Student: A methionine sits amid a patch of leucines on our target, a winged helix-turn-helix domain-containing protein from Actinomadura madurae.

The target sequence is: MDLTPTEYALLRYLMLNAGRVVTKEEILREVWKYAFSGETTVVETYVGYLRRKLDPLGTPLIVTRRGRGYQLRATE

The starting design, a 75-residue minibinder, is: MKKLSAEEEARIRAEYFDYAVEKIKKYKEKGGLTKEELKEAFKAKIKELHKKYGLSKKERKLLRLFKKIMLASVQ

Backbone model:
């Protein structure tokens, strides 16, 4: 498995904030540097890519907190 | 040991992540690190950060999870 630069940037942001819910807007700002305005599905798409690569490790590590954002779990 | 702030914890996590990425690059180089050397480097970095900053058991456990994640990123 190999991560693209954008996937590494998303993973980094989630790991730095592990245990905390980060919003879609925060992810767009920090990973895509405001490259998108209005509605976009890019965050959902890249979270999906990371999930596919990480979920085989065991318990799902990236959790969607509906209405709030995403969270990398601080524990397995 | 003093309780680390959220900002200090984030900086330590960044230090670990950036170290891990550097070592992954060395692992991918022809004639570079073996997979076993990569694993040992990741383990040793957690011990280094604990010695340097006085990490809680919770934070050390989190860094061990990070090790697992970063090793999976090269499979």
């Amino acid at each position: 498995m190999d991560l693209t630069p954008t996937e590494y940037a998303l993973l980094r942001y989630l790991m730095l904030n592990a245990g905390r819910v980060v919003t879609k807007e925060e992810i767009l700002r920090e990973v895509w540097k405001y490259a998108f305005s209005g509605e976009t599905t890019v965050v959902e798409t890249y979270v999906g890519y990371l999930r596919r690569k990480l979920d085989p490790l065991g318990t799902p590590l990236i959790v969607t907190r509906r209405g709030r954002g995403y969270q990398l779990r601080a524990t397995e | 040991m003093k309780k680390l702030s959220a900002e200090e914890e984030a900086r330590i996590r960044a230090e670990y992540f950036d170290y891990a990425v550097e070592k992954i690059k060395k692992y991918k180089e022809k004639g570079g690190l073996t997979k076993e050397e990569l694993k040992e480097a990741f383990k040793a970095k957690i011990k280094e950060l604990h010695k340097k900053y006085g990490l809680s058991k919770k934070e050390r456990k989190l860094l061990r999870l990070f090790k697992k994640i970063m090793l999976a990123s090269v499979q």

How do they meet?

Tutor: All the structures and binding effects we discuss are computed predictions, not laboratory measurements. That methionine, target M15, touches F17 in the binder's first helix and F66 and M70 in its third. The first helix also covers target Y8, R12 and L16, while the third lies across target L3, L54, L57, L61 and L72.

Student: The first trial is I24→L, in the binder's first helix, where isoleucine only grazes target Y8. Should this mutation be avoided?

Tutor: Yes, predicted binding drops. Leucine settles against Y8, but binder V21 loses that tyrosine, and third-helix contacts shift too. The new contact may come at the expense of the surrounding fit.

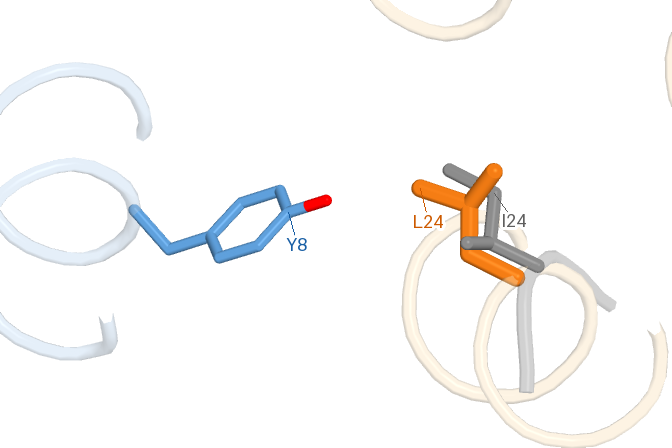
I24→L beside target Y8, with the old side chain in gray, the new in orange and the target's residues in blue. Each close-up shows one of several predicted models, with close polar atoms joined by dashes; the discussion ignores those that don't recur across predictions.

Student: Binder F66, in the third helix, rests on target M15 and A18. Is binding preserved, improved or reduced following F66→L?

Tutor: Reduced, the predictions say. Leucine keeps M15 but loses A18, and binder L62 and I69 lose target A74 and L72, respectively. The broad aromatic ring probably fills this space better.

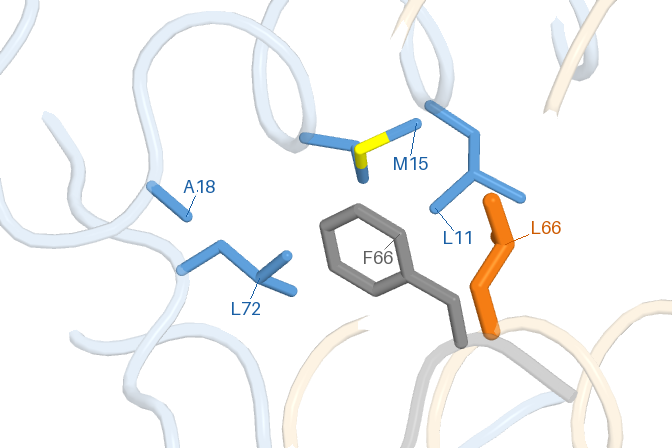
F66→L with target L11, M15, A18 and L72.

Student: Binder A14, in the first helix, touches target L16. Where does the A14→W variant land relative to the running best?

Tutor: Far below it in predicted binding. Tryptophan keeps L16 and adds target R12, but binder F17 and I69 both lose target L11. So much bulk may wedge the helices out of their close fit.

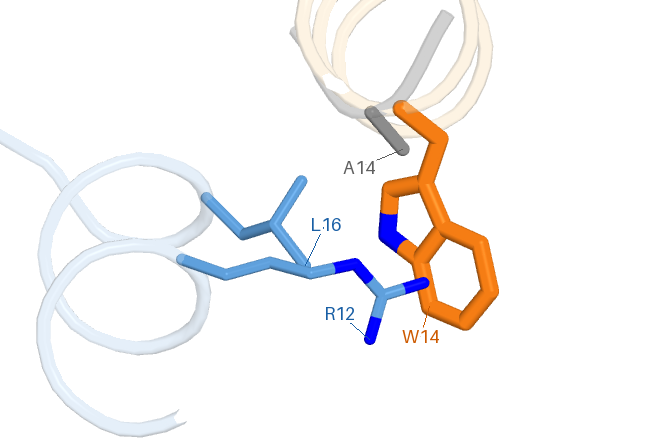
A14→W with target R12 and L16.

Student: Binder K68, in the third helix, forms a salt bridge with target E76. Would K68→R make a stronger or a weaker candidate?

Tutor: Neither; it is predicted to be about equivalent, so lysine stays. Arginine gives up the bridge, lies against target L57 and hydrogen-bonds to its backbone, perhaps an even trade.

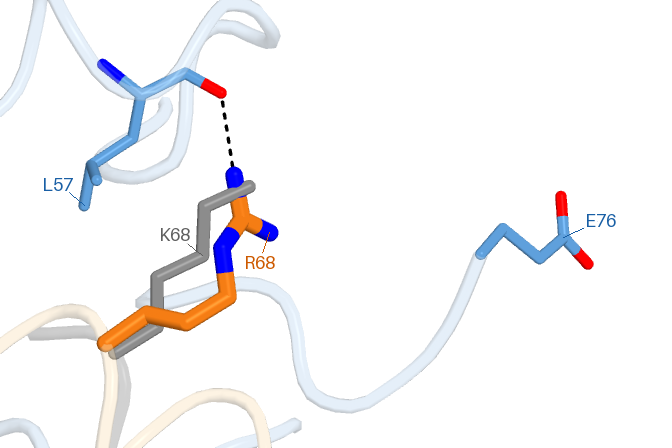
K68→R with target L57 and E76.

Student: Another salt bridge joins D18, in the binder's first helix, to target R12. Should D18→S be avoided?

Tutor: Yes, predicted binding drops sharply. No reliable arrangement of the complex emerges, so I can't describe new contacts. Serine is short and uncharged, and the lost charge pair may be what holds this helix in register.

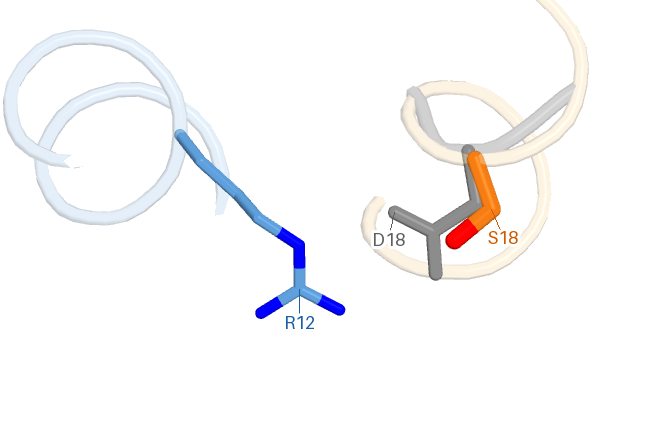
D18→S, laid onto the earlier design's pose, with target R12.

Student: Binder L62, in the third helix, contacts target A18 and A74. Does L62→F preserve, improve or reduce binding?

Tutor: It reduces predicted binding. The ring keeps both alanines and reaches target L72, but binder F66 loses A18. Neighbouring phenylalanines may be competing for limited room.

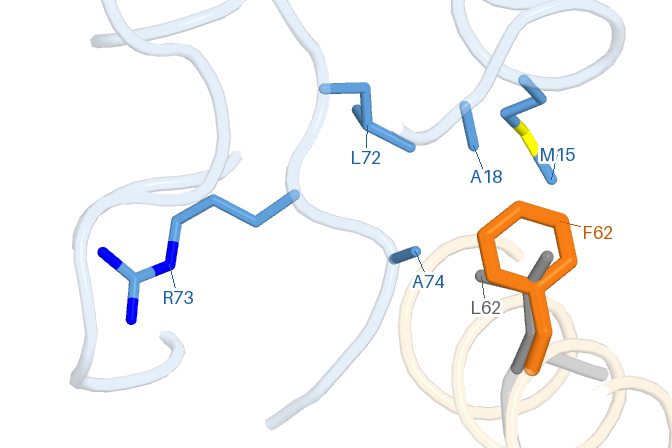
L62→F with target M15, A18, L72, R73 and A74.

Student: Back at binder F66, which lies over target M15 and A18, where does F66→V land against the running best?

Tutor: Below it, as modelled. Like leucine, valine holds M15 and loses A18, again suggesting that a smaller hydrophobic side chain cannot span this patch.

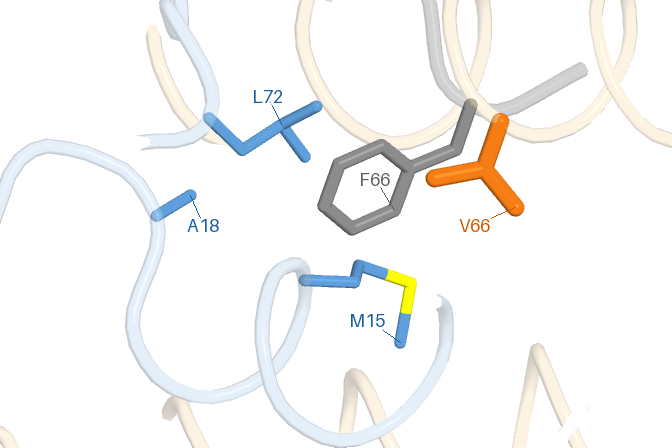
F66→V with target M15, A18 and L72.

Student: The binder ends in a loop at Q75, whose backbone hydrogen-bonds to that of target M1. Would Q75→L be a stronger or a weaker candidate?

Tutor: Neither, by prediction, and glutamine stays. Leucine merely brushes M1, without the hydrogen bond. A bond between presumably flexible chain ends may be worth little.

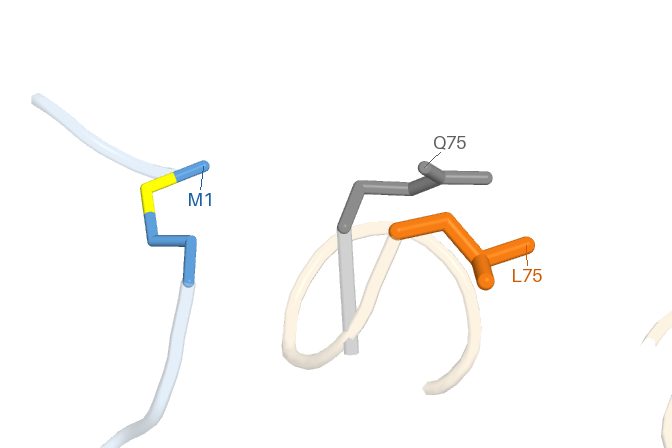
Q75→L with target M1.

Student: Binder K2, in the opening loop, has no lasting contact with the target. Should K2→R be avoided?

Tutor: No, it boosts predicted binding, and this variant becomes the running best. Arginine makes no lasting contact either, so the interface doesn't explain the gain.

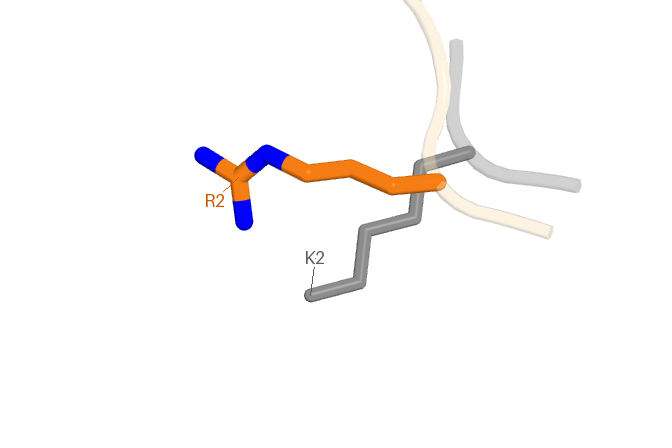
K2→R, with no target residue near enough to draw.

Student: Binder K61, in the third helix, also lacks a steady partner on the target. Is binding preserved, improved or reduced following K61→R?

Tutor: Preserved, in the predictions, and the mutation isn't carried forward. Arginine keeps the charge and likewise finds no steady partner, which may be why little changes.

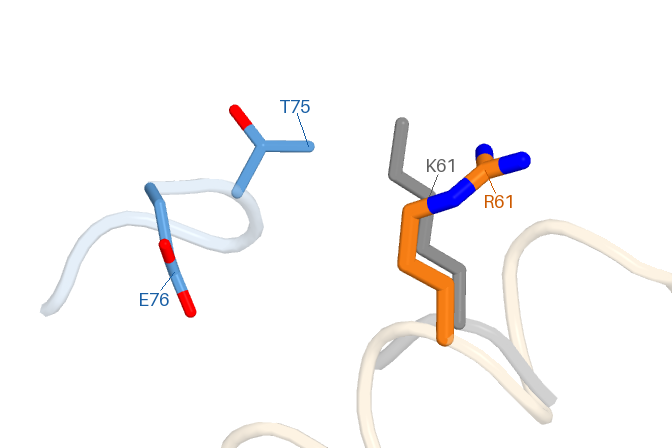
K61→R with target T75 and E76.

Student: Binder K28, in the first helix, makes a salt bridge with target D2. Where does K28→L land relative to the running best?

Tutor: Below it in computed binding. Leucine has no stable target contact. Hydrogen bonds appear elsewhere, but apparently don't make up for losing hold of D2 altogether.

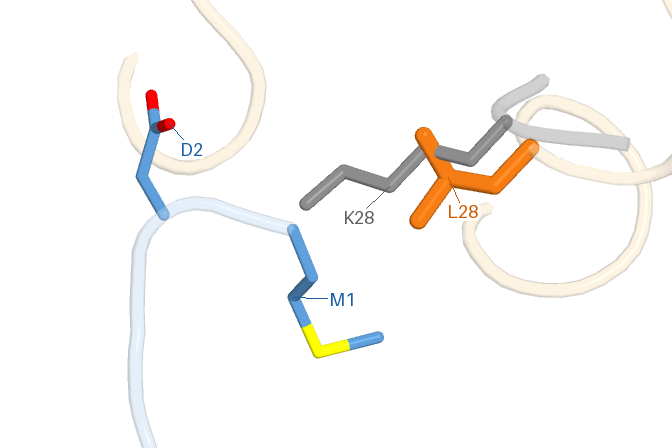
K28→L with target M1 and D2.

Student: Binder A72, in the third helix, sits against target L57. Would A72→Y be a stronger or a weaker candidate?

Tutor: Weaker, the predictions suggest. Tyrosine keeps L57 and adds target M1 and P56, while binder I69 loses target L11 and L72. The large ring seems to gain the rim at the cost of the centre.

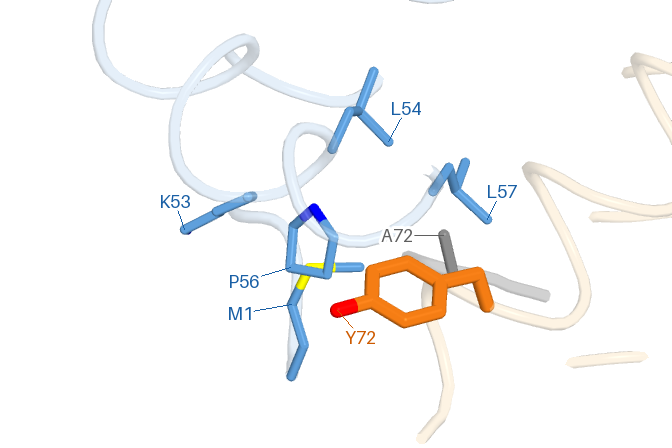
A72→Y with target M1, K53, L54, P56 and L57.

Student: Next door, binder S73 touches target L3. Should S73→I be avoided?

Tutor: No, predicted binding rises, and it joins K2→R in the running best. Isoleucine keeps L3 and extends to target Y8 and L11, with no contacts lost elsewhere. It probably fills a hydrophobic space that small, polar serine leaves open.

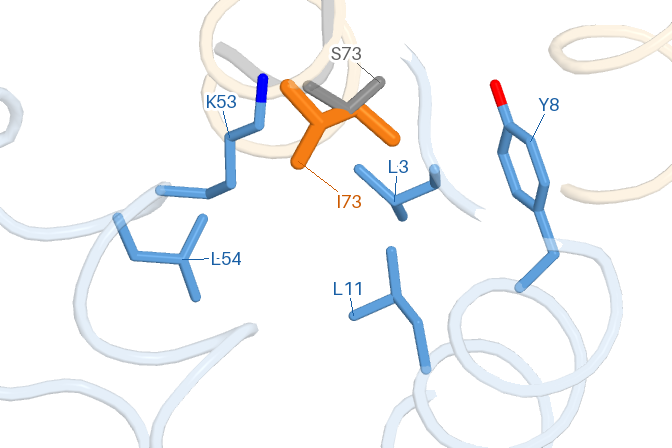
S73→I with target L3, Y8, L11, K53 and L54.

Student: In this design, binder K28 both leans on target D2 and forms the salt bridge with it. Is binding preserved, improved or reduced following K28→I?

Tutor: Preserved, as computed, so lysine stays. Isoleucine loses the bridge but still touches D2, and binder R13 gains a hydrogen bond to the backbone of target M15. The charge pair seems dispensable in this setting.

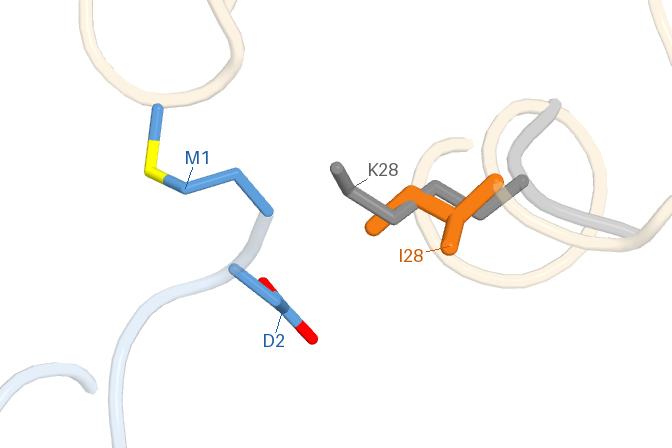
K28→I with target M1 and D2.

Student: Binder I69, in the third helix, nestles among target L11, L54, L61 and L72. Where does I69→L land against the running best?

Tutor: Far below it in predicted binding. Leucine retains only L61, and nearby contacts loosen, including binder M70 with target M15 and binder I73 with target Y8. The side chains are the same size, so shape is the likely cause: isoleucine branches closer to the backbone, which seems to suit this pocket.

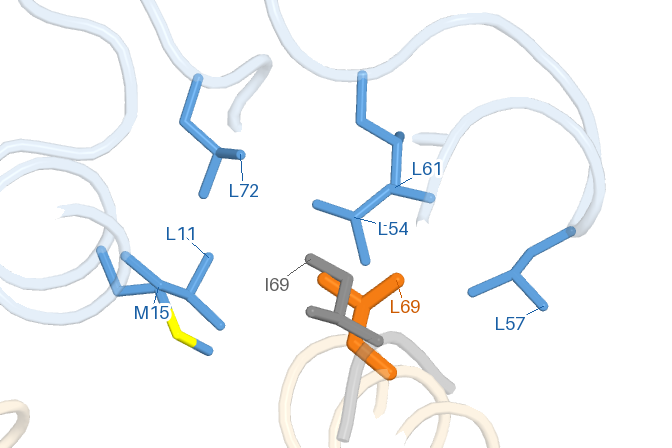
I69→L with target L11, M15, L54, L57, L61 and L72.

Student: K28→L comes up again, now with I73 in the binder and the lysine both touching and charge-paired with target D2. Would it be a stronger or a weaker candidate?

Tutor: Neither; predicted binding is about the same, and lysine is retained. This time leucine stays against D2. Perhaps I73 steadies this end of the interface, which would explain why the same mutation costs something without it.

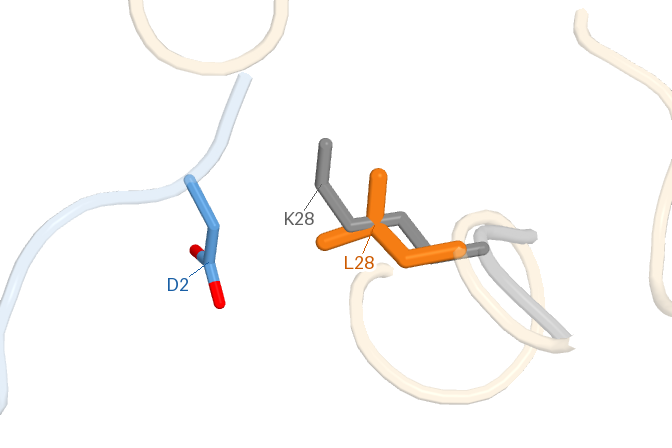
K28→L with target D2.

Student: Should F66→P be avoided, where the binder's ring meets target M15 and A18?

Tutor: Yes, modelled binding falls steeply. Proline keeps only M15, and binder F17 and V21 lose target L11 and Y8, respectively. Like leucine and valine, it misses A18. It also lacks the backbone hydrogen-bond donor a helix uses, so distortion probably adds to the cost.

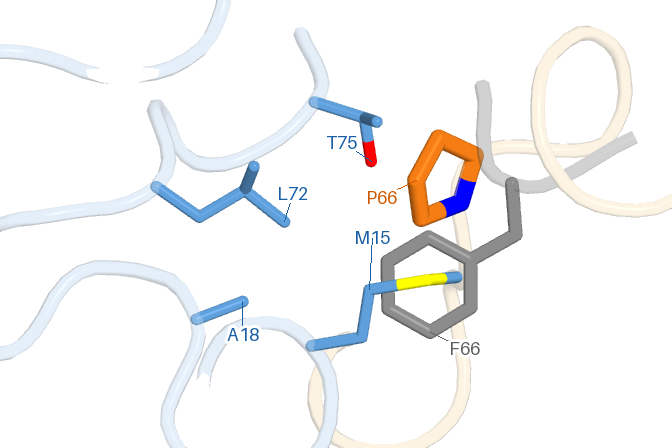
F66→P with target M15, A18, L72 and T75.

Student: Binder L65, in the third helix, lies against target L61, T75 and E76. Is binding preserved, improved or reduced following L65→F?

Tutor: Reduced, by prediction. Phenylalanine holds only L61, while binder I69 loses target L54 and binder I73 loses target L11. The rigid ring may nudge the helix out of place.

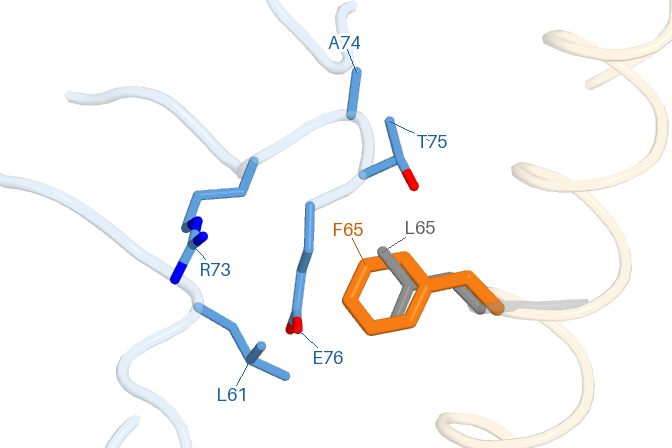
L65→F with target L61, R73, A74, T75 and E76.

Student: Which design is best overall?

Tutor: The one carrying K2→R and S73→I, which is predicted to bind far better than the start. Its sequence is: MRKLSAEEEARIRAEYFDYAVEKIKKYKEKGGLTKEELKEAFKAKIKELHKKYGLSKKERKLLRLFKKIMLAIVQ

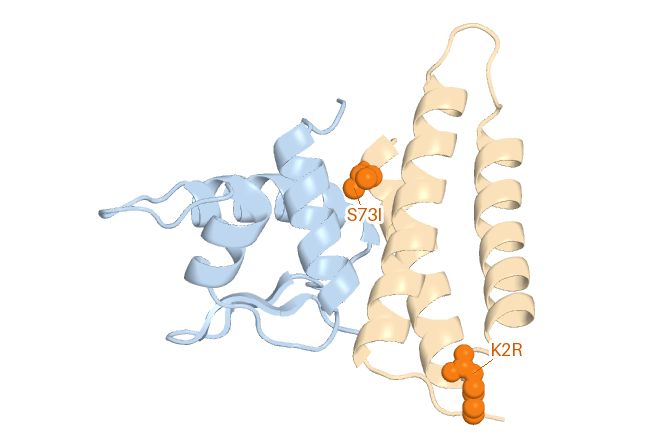
The whole final complex, with the target in pale blue, the binder in pale orange and the side chains from K2→R and S73→I as orange spheres.

Student: So what does this target want from a binder?

Tutor: The predictions favor a closely fitted hydrophobic face on the binder's third helix: isoleucine at 69 in the target's leucine pocket, phenylalanine at 66 across target M15 and A18, isoleucine at 73 against target L3, Y8 and L11, and leucines at 62 and 65. On the first helix, they favor aspartate at 18, opposite target R12. Binder F17 spreads over the central patch and binder R13 hydrogen-bonds to the target's backbone, though no trial tests either.

The edges are more forgiving. Binder positions 61 and 68 accept arginine, 75 accepts leucine, and 28 accepts leucine or isoleucine once I73 is present. Arginine is favored at binder position 2, for no evident structural reason.

The predictions argue against removing the binder's charge at 18, shrinking F66 or putting proline there, swapping isoleucine for leucine at 24 or 69, and placing large rings at 14, 62, 65 or 72. Extra contact tends to be favored only when the existing fit around it survives.